Editing a minibinder against the zak2 kinase domain

The target is the protein kinase domain of dual specificity protein kinase zak2 from Dictyostelium discoideum: WEEISSIGSCNSKSRVLKCRKKNGLIENEKVDIVAVKIINKKFFKRNETDILEKIRLFNIPRYYSHAEDDNYIYIYMEYIEDKKQLRFKESEIISMIADLTETLSFLHKHQILHRDIKPSNIILDKNGVLKLIDFGSSIIDQQQDDGDNICKESSFAITGTHTYMAPEVKKLHRSTKKSDVWSLGCTVLEIVGGNPKKIFDGIPIIPNHVSEIMVDFIKRCLIIDPNKRSHMEELLTHRLI

The starting design is a minibinder of 63 residues: MKKLEVKDEDKDIIVYVEIDDDGVKAYDSKGRELYVNYIFDNLYIVRARNGRIRLRDYEFKRD

Predicted structure:
Amino acid sequence: WEEISSIGSCNSKSRVLKCRKKNGLIENEKVDIVAVKIINKKFFKRNETDILEKIRLFNIPRYYSHAEDDNYIYIYMEYIEDKKQLRFKESEIISMIADLTETLSFLHKHQILHRDIKPSNIILDKNGVLKLIDFGSSIIDQQQDDGDNICKESSFAITGTHTYMAPEVKKLHRSTKKSDVWSLGCTVLEIVGGNPKKIFDGIPIIPNHVSEIMVDFIKRCLIIDPNKRSHMEELLTHRLI
Amino acid sequence: MKKLEVKDEDKDIIVYVEIDDDGVKAYDSKGRELYVNYIFDNLYIVRARNGRIRLRDYEFKRD
Repeated sequence: WEEISSIGSCNSKSRVLKCRKKNGLIENEKVDIVAVKIINKKFFKRNETDILEKIRLFNIPRYYSHAEDDNYIYIYMEYIEDKKQLRFKESEIISMIADLTETLSFLHKHQILHRDIKPSNIILDKNGVLKLIDFGSSIIDQQQDDGDNICKESSFAITGTHTYMAPEVKKLHRSTKKSDVWSLGCTVLEIVGGNPKKIFDGIPIIPNHVSEIMVDFIKRCLIIDPNKRSHMEELLTHRLI
Repeated sequence: MKKLEVKDEDKDIIVYVEIDDDGVKAYDSKGRELYVNYIFDNLYIVRARNGRIRLRDYEFKRD
């Protein structure tokens, strides 16, 4: 593989490259361009590759393979050209929300928690299809979701991005399917022009000019009590999408 | 192989669905292949230009 460019944010744990096949011949999948995520082994969690191997959905960049050397893990995935669109019509926003909700419903049915849902972890391809791009914080949750349970796989430090973390995650350091729902709500709020950092009484403020049906969707995600917060599967049938 | 015409009257969406042992494929009125996601519990979601059509296995089975 030949490097073409660096894509996405480079951080101390990983970087992502756009790469081309050296000889241009493709026998297995006819793929000329790939994304390569390079992860320092010190920070690598097997959950990321284990999860990517199991799932296939149009809203998730296709996983091809991974390799390792002494110091690094190399994850080879579908390259997605980011549309880099800055402004969205309401119909496009609704389509993005539907894509996210479908993707997260799929993940939760497979007992997968994403744990880092935020605008910077989504991109739109050239066809306006939303792709969820980073499973580095994801885990497989062995516990059944019955609305009252909190994920027992509480790890060391809080994982994910503080702005989008559910209140119970910040307090108890435990993620559930319901905490992904909160992060979805914060993400949708930001997409519609809100600021998830502007909080009143523990809940991000929803802008005044957001449609009533959109407000209802966001409010169902941003219920402080995780037991009363909507389940991702319930959101699939919401009138908005 | 089964072939169905599926409509969402509220959104004015028409899709054409083909079902066989290999899975579910969908097409628009111009014959262009549409994205189909299998989510769970035999739930399929067809991504049309104007919205989504949600299908379950029992909706494919007609007398």

Every structure and every effect on binding described here is a computer prediction, not a measurement.

Round 1. With the starting design as the parent, does the binder edit F40H weaken the interaction with the target?

Result: No, the predicted interaction is essentially unaffected. Histidine puts a smaller, more polar ring in place of Phe40 on the binder's fourth strand. Neither version settles convincingly on the target, so there are no contacts to compare, and Phe40 stays.

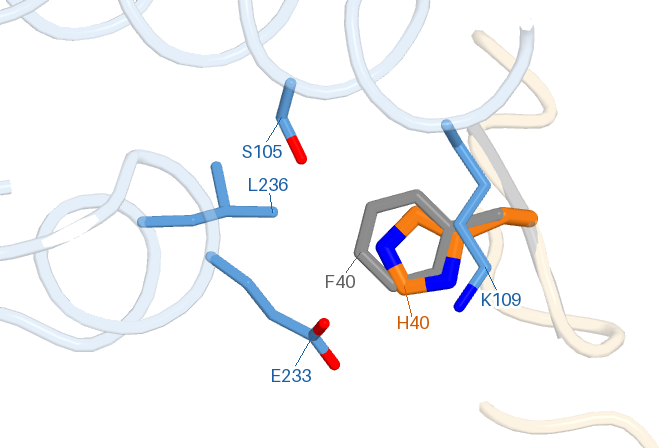
F40H is shown with target Ser105, Lys109, Glu233 and Leu236, with the old side chain gray, the new one orange and the target's residues blue. Each close-up shows one of several predicted models, with close polar atoms joined by dashes; the discussion ignores those that don't recur across predictions.

Round 2. Does I45N reduce binding to the target?

Result: Yes, it reduces predicted binding. A polar amide replaces hydrophobic Ile45 on the binder's fifth strand, but with neither design reliably placed, contacts cannot explain the loss. The edit is dropped.

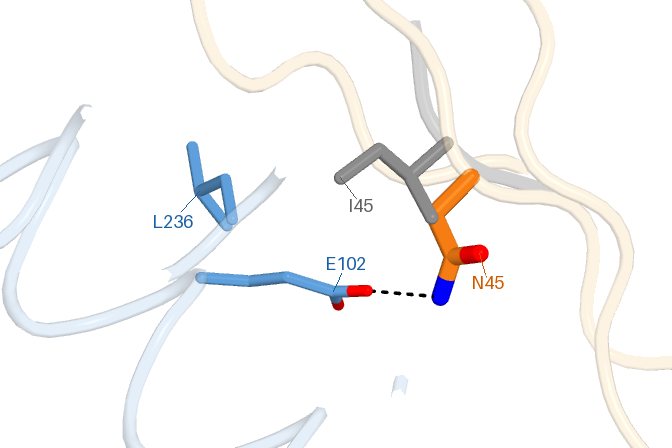
I45N is shown with target Glu102 and Leu236.

Round 3. With I39L, is binding tightened or loosened?

Result: Tightened, by the look of the prediction. The binder now takes up a definite position, with Leu39 on its fourth strand resting against Glu102 and Leu236, both in target helices. Leucine is the same size as isoleucine but branches farther from the backbone, so shape is the likely advantage. This design becomes the parent.

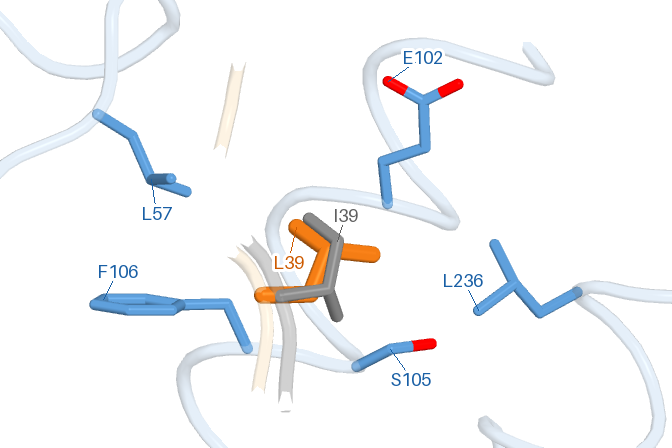
I39L is shown with target Leu57, Glu102, Ser105, Phe106 and Leu236.

Round 4. Does the L39R+R52S variant still hold onto the target as well as before?

Result: No, it is predicted to hold on less well, and its placement becomes uncertain. In the parent, Arg52 on the sixth strand forms salt bridges with target Asp99 and Glu102 and hydrogen bonds with target Ser95. Serine is short and uncharged, while arginine at binder position 39 puts a charge where leucine met target Leu236. Either edit could be responsible, and neither is kept.

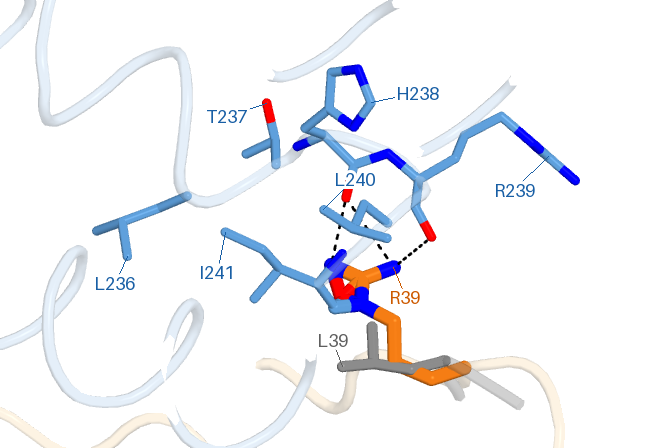
L39R is shown with target Leu236 through Ile241, the old binder overlaid on the new pose.

Round 5. Is Y35F an upgrade over the parent for binding?

Result: No, it is a predicted downgrade. Tyr35, in a binder loop, lies against target Phe58 and Val129 and hydrogen bonds to target Asn127. Phenylalanine lacks the hydroxyl, and the variant finds no clear seat on the target. Perhaps a rigid ring fits here only with that polar anchor. Tyr35 stays.

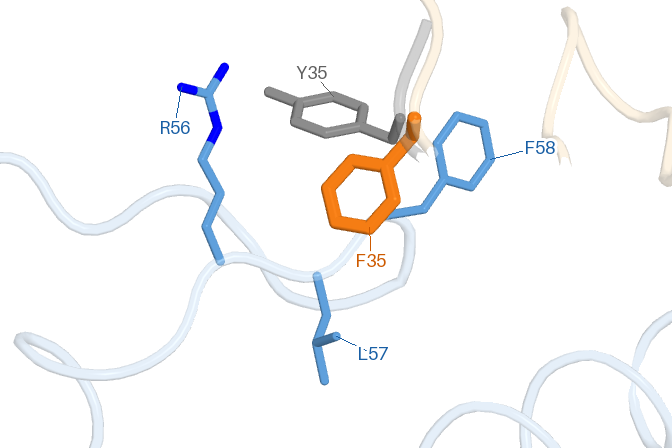
Y35F is shown with target Arg56, Leu57 and Phe58, the old binder overlaid on the new pose.

Round 6. Does I45H weaken the interaction between binder and target?

Result: Yes, it weakens the modelled interaction. The binder's Ile45 leans on target Glu102, whereas the histidine variant cannot be placed reliably. The ring may be too bulky for that space, and the parent stands.

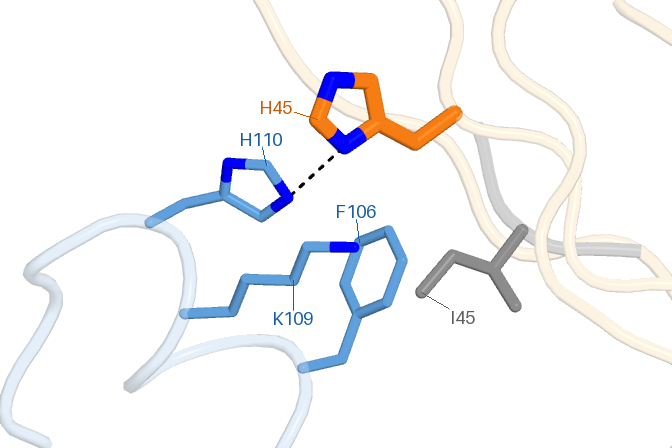
I45H is shown with target Phe106, Lys109 and His110, the old binder overlaid on the new pose.

Round 7. Does L39V+L43Y reduce binding to the target?

Result: Yes, it reduces computed binding and leaves the binder's position in doubt. Valine may be too short to reach target Glu102 and Leu236 as binder Leu39 does. Tyrosine also adds bulk on the fifth strand, where binder Leu43 only grazes target Leu236. This round cannot separate the two effects, and both edits are dropped.

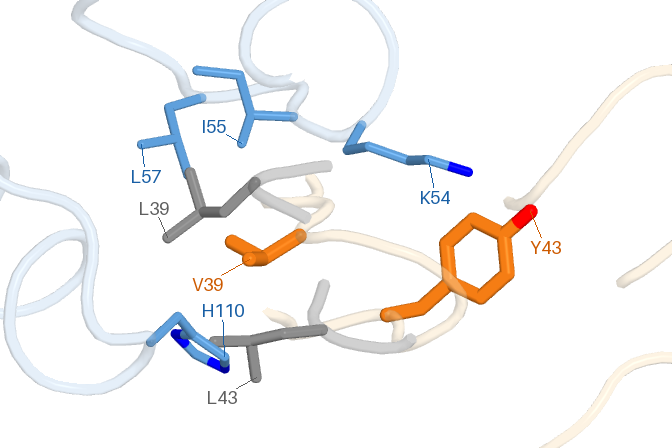
L39V+L43Y is shown with target Lys54, Ile55, Leu57 and His110, the old binder overlaid on the new pose.

Round 8. With Y35M, is binding tightened or loosened?

Result: Tightened, according to the prediction. Binder Met35 keeps the packing against target Phe58 and Val129 but gives up the hydrogen bond to target Asn127, so that bond is evidently dispensable. A flexible chain may fit this hydrophobic patch better than either ring. Elsewhere, binder Arg47 gains contact with target Phe58, and binder Arg54 gains a salt bridge to target Glu102. The edit is carried forward.

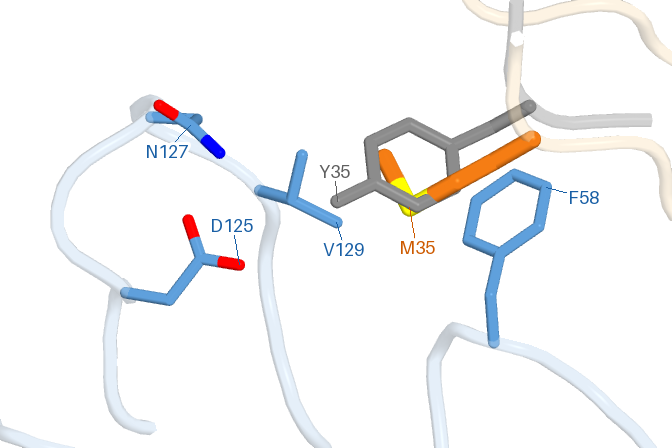
Y35M is shown with target Phe58, Asp125, Asn127 and Val129.

Round 9. Does the L43Y variant still hold onto the target as well as before?

Result: No, it is predicted to hold on far less well, with no dependable docking position. The light touch of binder Leu43 on target Leu236 hardly explains so large a loss, though a bigger, more polar side chain may not fit there. Since L43Y hurts on its own, round 7 cannot be blamed on valine with any confidence. Leu43 stays.

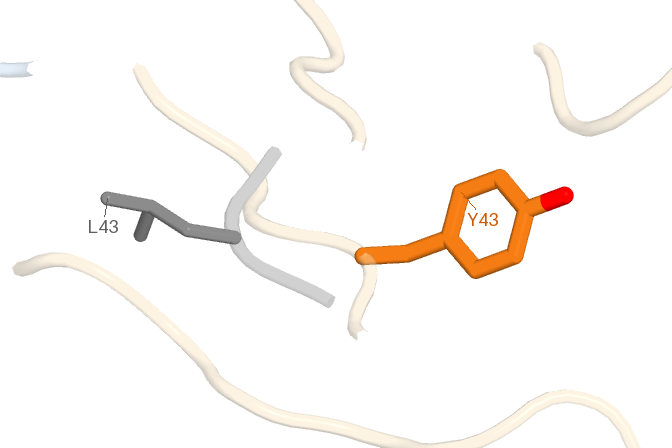
L43Y is shown with the old binder overlaid on the new pose and no target residue near enough to draw.

Round 10. Is N37Y+R54V an upgrade over the parent?

Result: No, it is a large predicted downgrade. Binder Asn37, on the fourth strand, nestles against target Leu57 and Phe58 and hydrogen bonds to that loop through Asn59 and the Phe58 backbone. Binder Arg54, on the sixth strand, pairs with target Glu102 and bonds to the backbone of target Leu236. Tyrosine may crowd the loop, and valine's side chain can make neither of arginine's bonds. The variant has no settled position and is discarded.

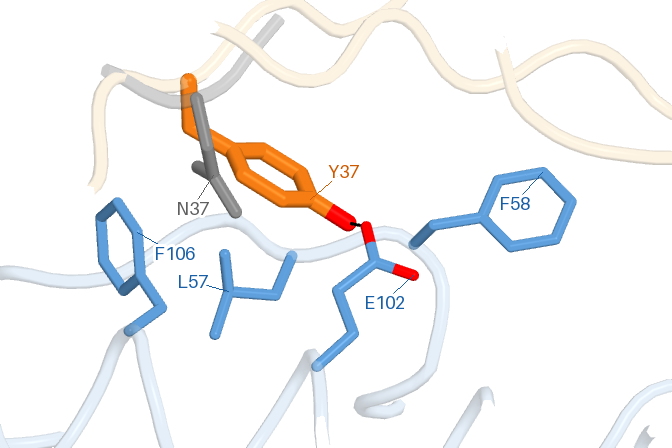
N37Y is shown with target Leu57, Phe58, Glu102 and Phe106, the old binder overlaid on the new pose.

Round 11. Does M35W+R54F weaken the interaction?

Result: Yes, it greatly weakens the modelled interaction, and no trustworthy arrangement remains. Tryptophan may be too large for the spot that binder Met35 fills beside target Phe58 and Val129. Phenylalanine cannot replace the salt bridge from binder Arg54 to target Glu102. Their shares of the loss are unknown, and neither is kept.

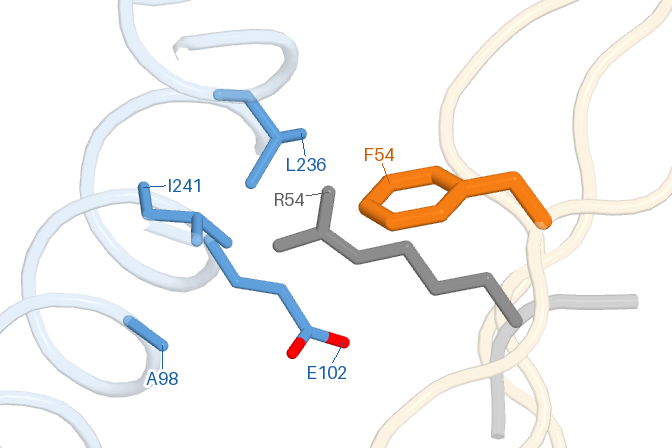
R54F is shown with target Ala98, Glu102, Leu236 and Ile241.

Round 12. Does I45H+R47N reduce binding to the target?

Result: Yes, predicted binding falls sharply, and the binder loses its defined position. The parent's Arg47, on the fifth strand, touches target Phe58, pairs with target Asp99 and bonds to the backbone of target Gly128. Asparagine lacks its reach and charge. However, replacing binder Ile45 with histidine already hurt by itself, so the loss cannot be pinned on R47N. The parent stands.

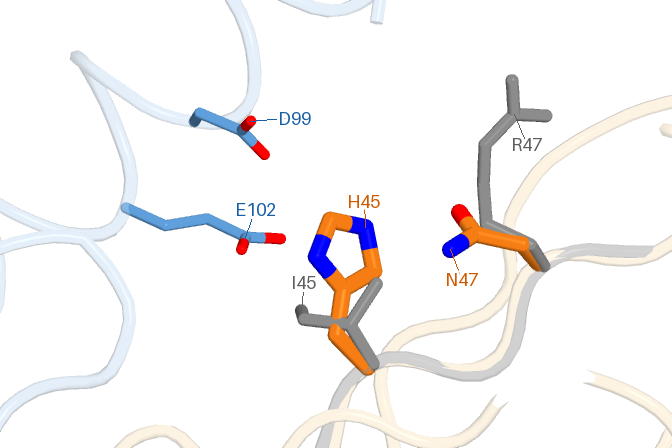
I45H+R47N is shown with target Asp99 and Glu102, the old binder overlaid on the new pose.

Round 13. With I14V+I45S, is binding tightened or loosened?

Result: Tightened, as modelled. Binder Ser45 hydrogen bonds to target Glu102, where isoleucine simply rested against it. Binder Arg54 now also packs against that glutamate, while binder Arg47 loses touch with target Phe58. Since asparagine and histidine fared poorly at position 45, small size may matter as well as polarity. Position 14, on the binder's second strand, makes no lasting target contact before or after, but could still contribute. Both edits are carried forward.

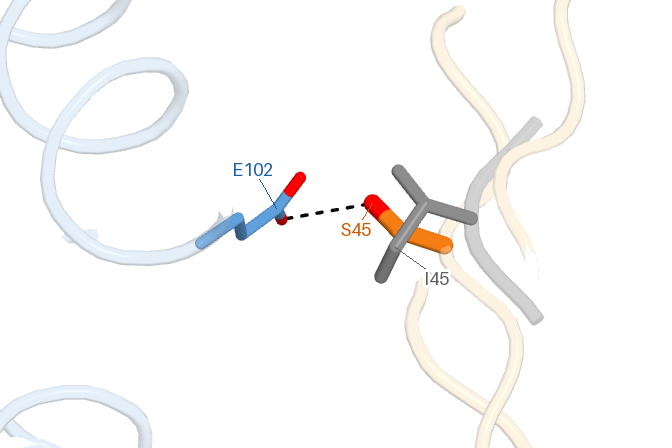
I45S is shown with target Glu102.

Round 14. Does the N42G+F60Y variant still hold onto the target as well as before?

Result: Yes, and it is predicted to hold even better. Both positions lie in binder loops and neither consistently touches the target in either design, so contacts do not explain the gain. Glycine may ease the turn between the fourth and fifth strands, and tyrosine adds a hydroxyl that could suit water exposure. Both edits join the parent.

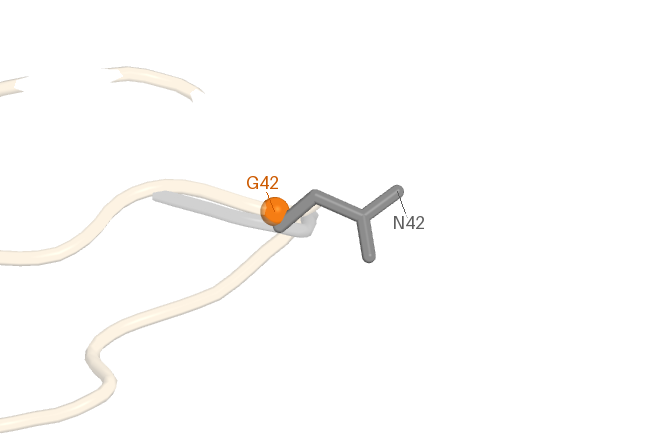
N42G is shown with no target residue near enough to draw.

Round 15. Is L43F+R47V an upgrade over the parent?

Result: No, it is a steep predicted downgrade, with no convincing fit to the target. The parent's Arg47 pairs with target Asp99, lies against target Val129, and hydrogen bonds to the target's Ser95 and Gly128 backbone. Valine cannot supply that network. Phenylalanine again puts a ring where binder Leu43 brushes target Leu236, so both edits are suspect, and both are dropped.

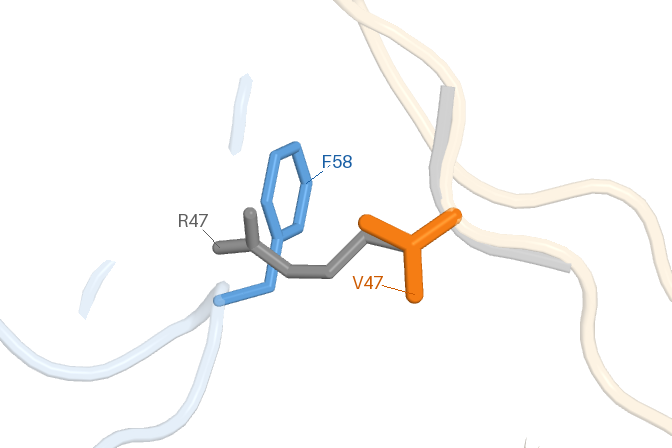
R47V is shown with target Phe58, the old binder overlaid on the new pose.

Round 16. Does E59P weaken the interaction?

Result: Yes, the predicted interaction weakens slightly. Neither glutamate nor proline at this binder loop position keeps contact with the target, so the interface offers no explanation, although proline may restrict the loop. The binder keeps Glu59.

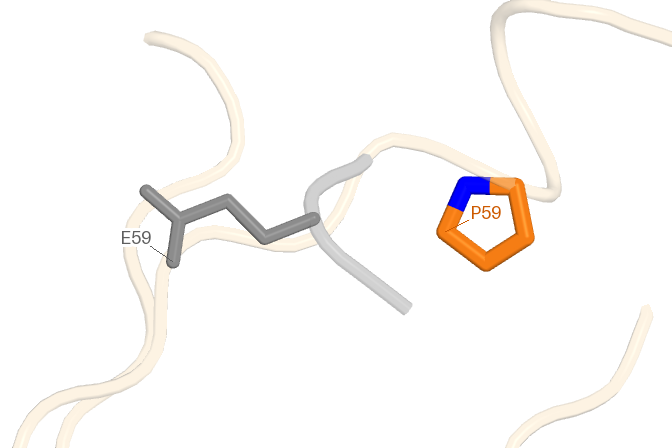
E59P is shown with the old binder overlaid on the new pose and no target residue near enough to draw.

The best design carries I14V+Y35M+I39L+N42G+I45S+F60Y. It is predicted to bind far better than the start, with moderate confidence in the modelled interface.

Its sequence is: MKKLEVKDEDKDIVVYVEIDDDGVKAYDSKGRELMVNYLFDGLYSVRARNGRIRLRDYEYKRD

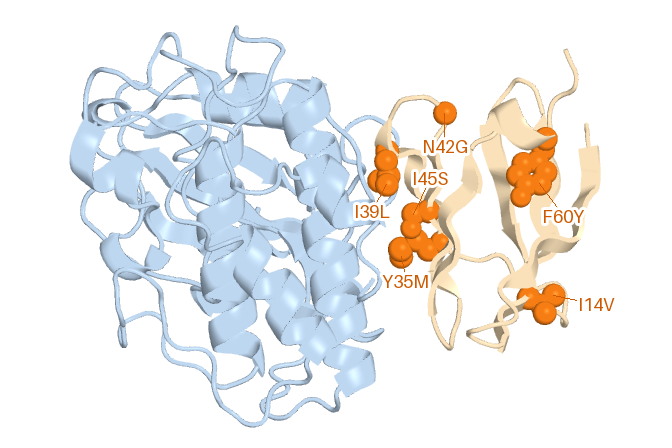
The whole final complex is shown with the target pale blue, the binder pale orange and the side chains that differ from the start as orange spheres.

Against this target, the predictions favor positive charges and hydrogen bond donors facing the helix that bears Ser95, Asp99 and Glu102. The binder's Arg47, Arg52 and Arg54 supply the salt bridges, and its small Ser45 adds a hydrogen bond. Every variant lacking one of these arginines fares worse, though each also carries a second edit, as does the variant that introduces Ser45.

Around that charged center, the predictions favor well-shaped hydrophobic side chains: flexible methionine at binder position 35 against target Phe58 and Val129, and leucine at binder position 39 against target Glu102. Single edits support both choices. Binder Asn37 offers a compact amide to the target's Leu57 to Asn59 loop. Binder Phe40 covers target Ser105, Lys109, Glu233 and Leu236, while binder Asp41 pairs with target Lys109 despite lying near the like charge of target Glu233.

On the binder, the predictions argue against tyrosine at position 43, phenylalanine at 35, and histidine or asparagine at 45. Less certainly, they also discourage other large rings at 35, 37 and 43, and trading any of the interface arginines for an uncharged side chain.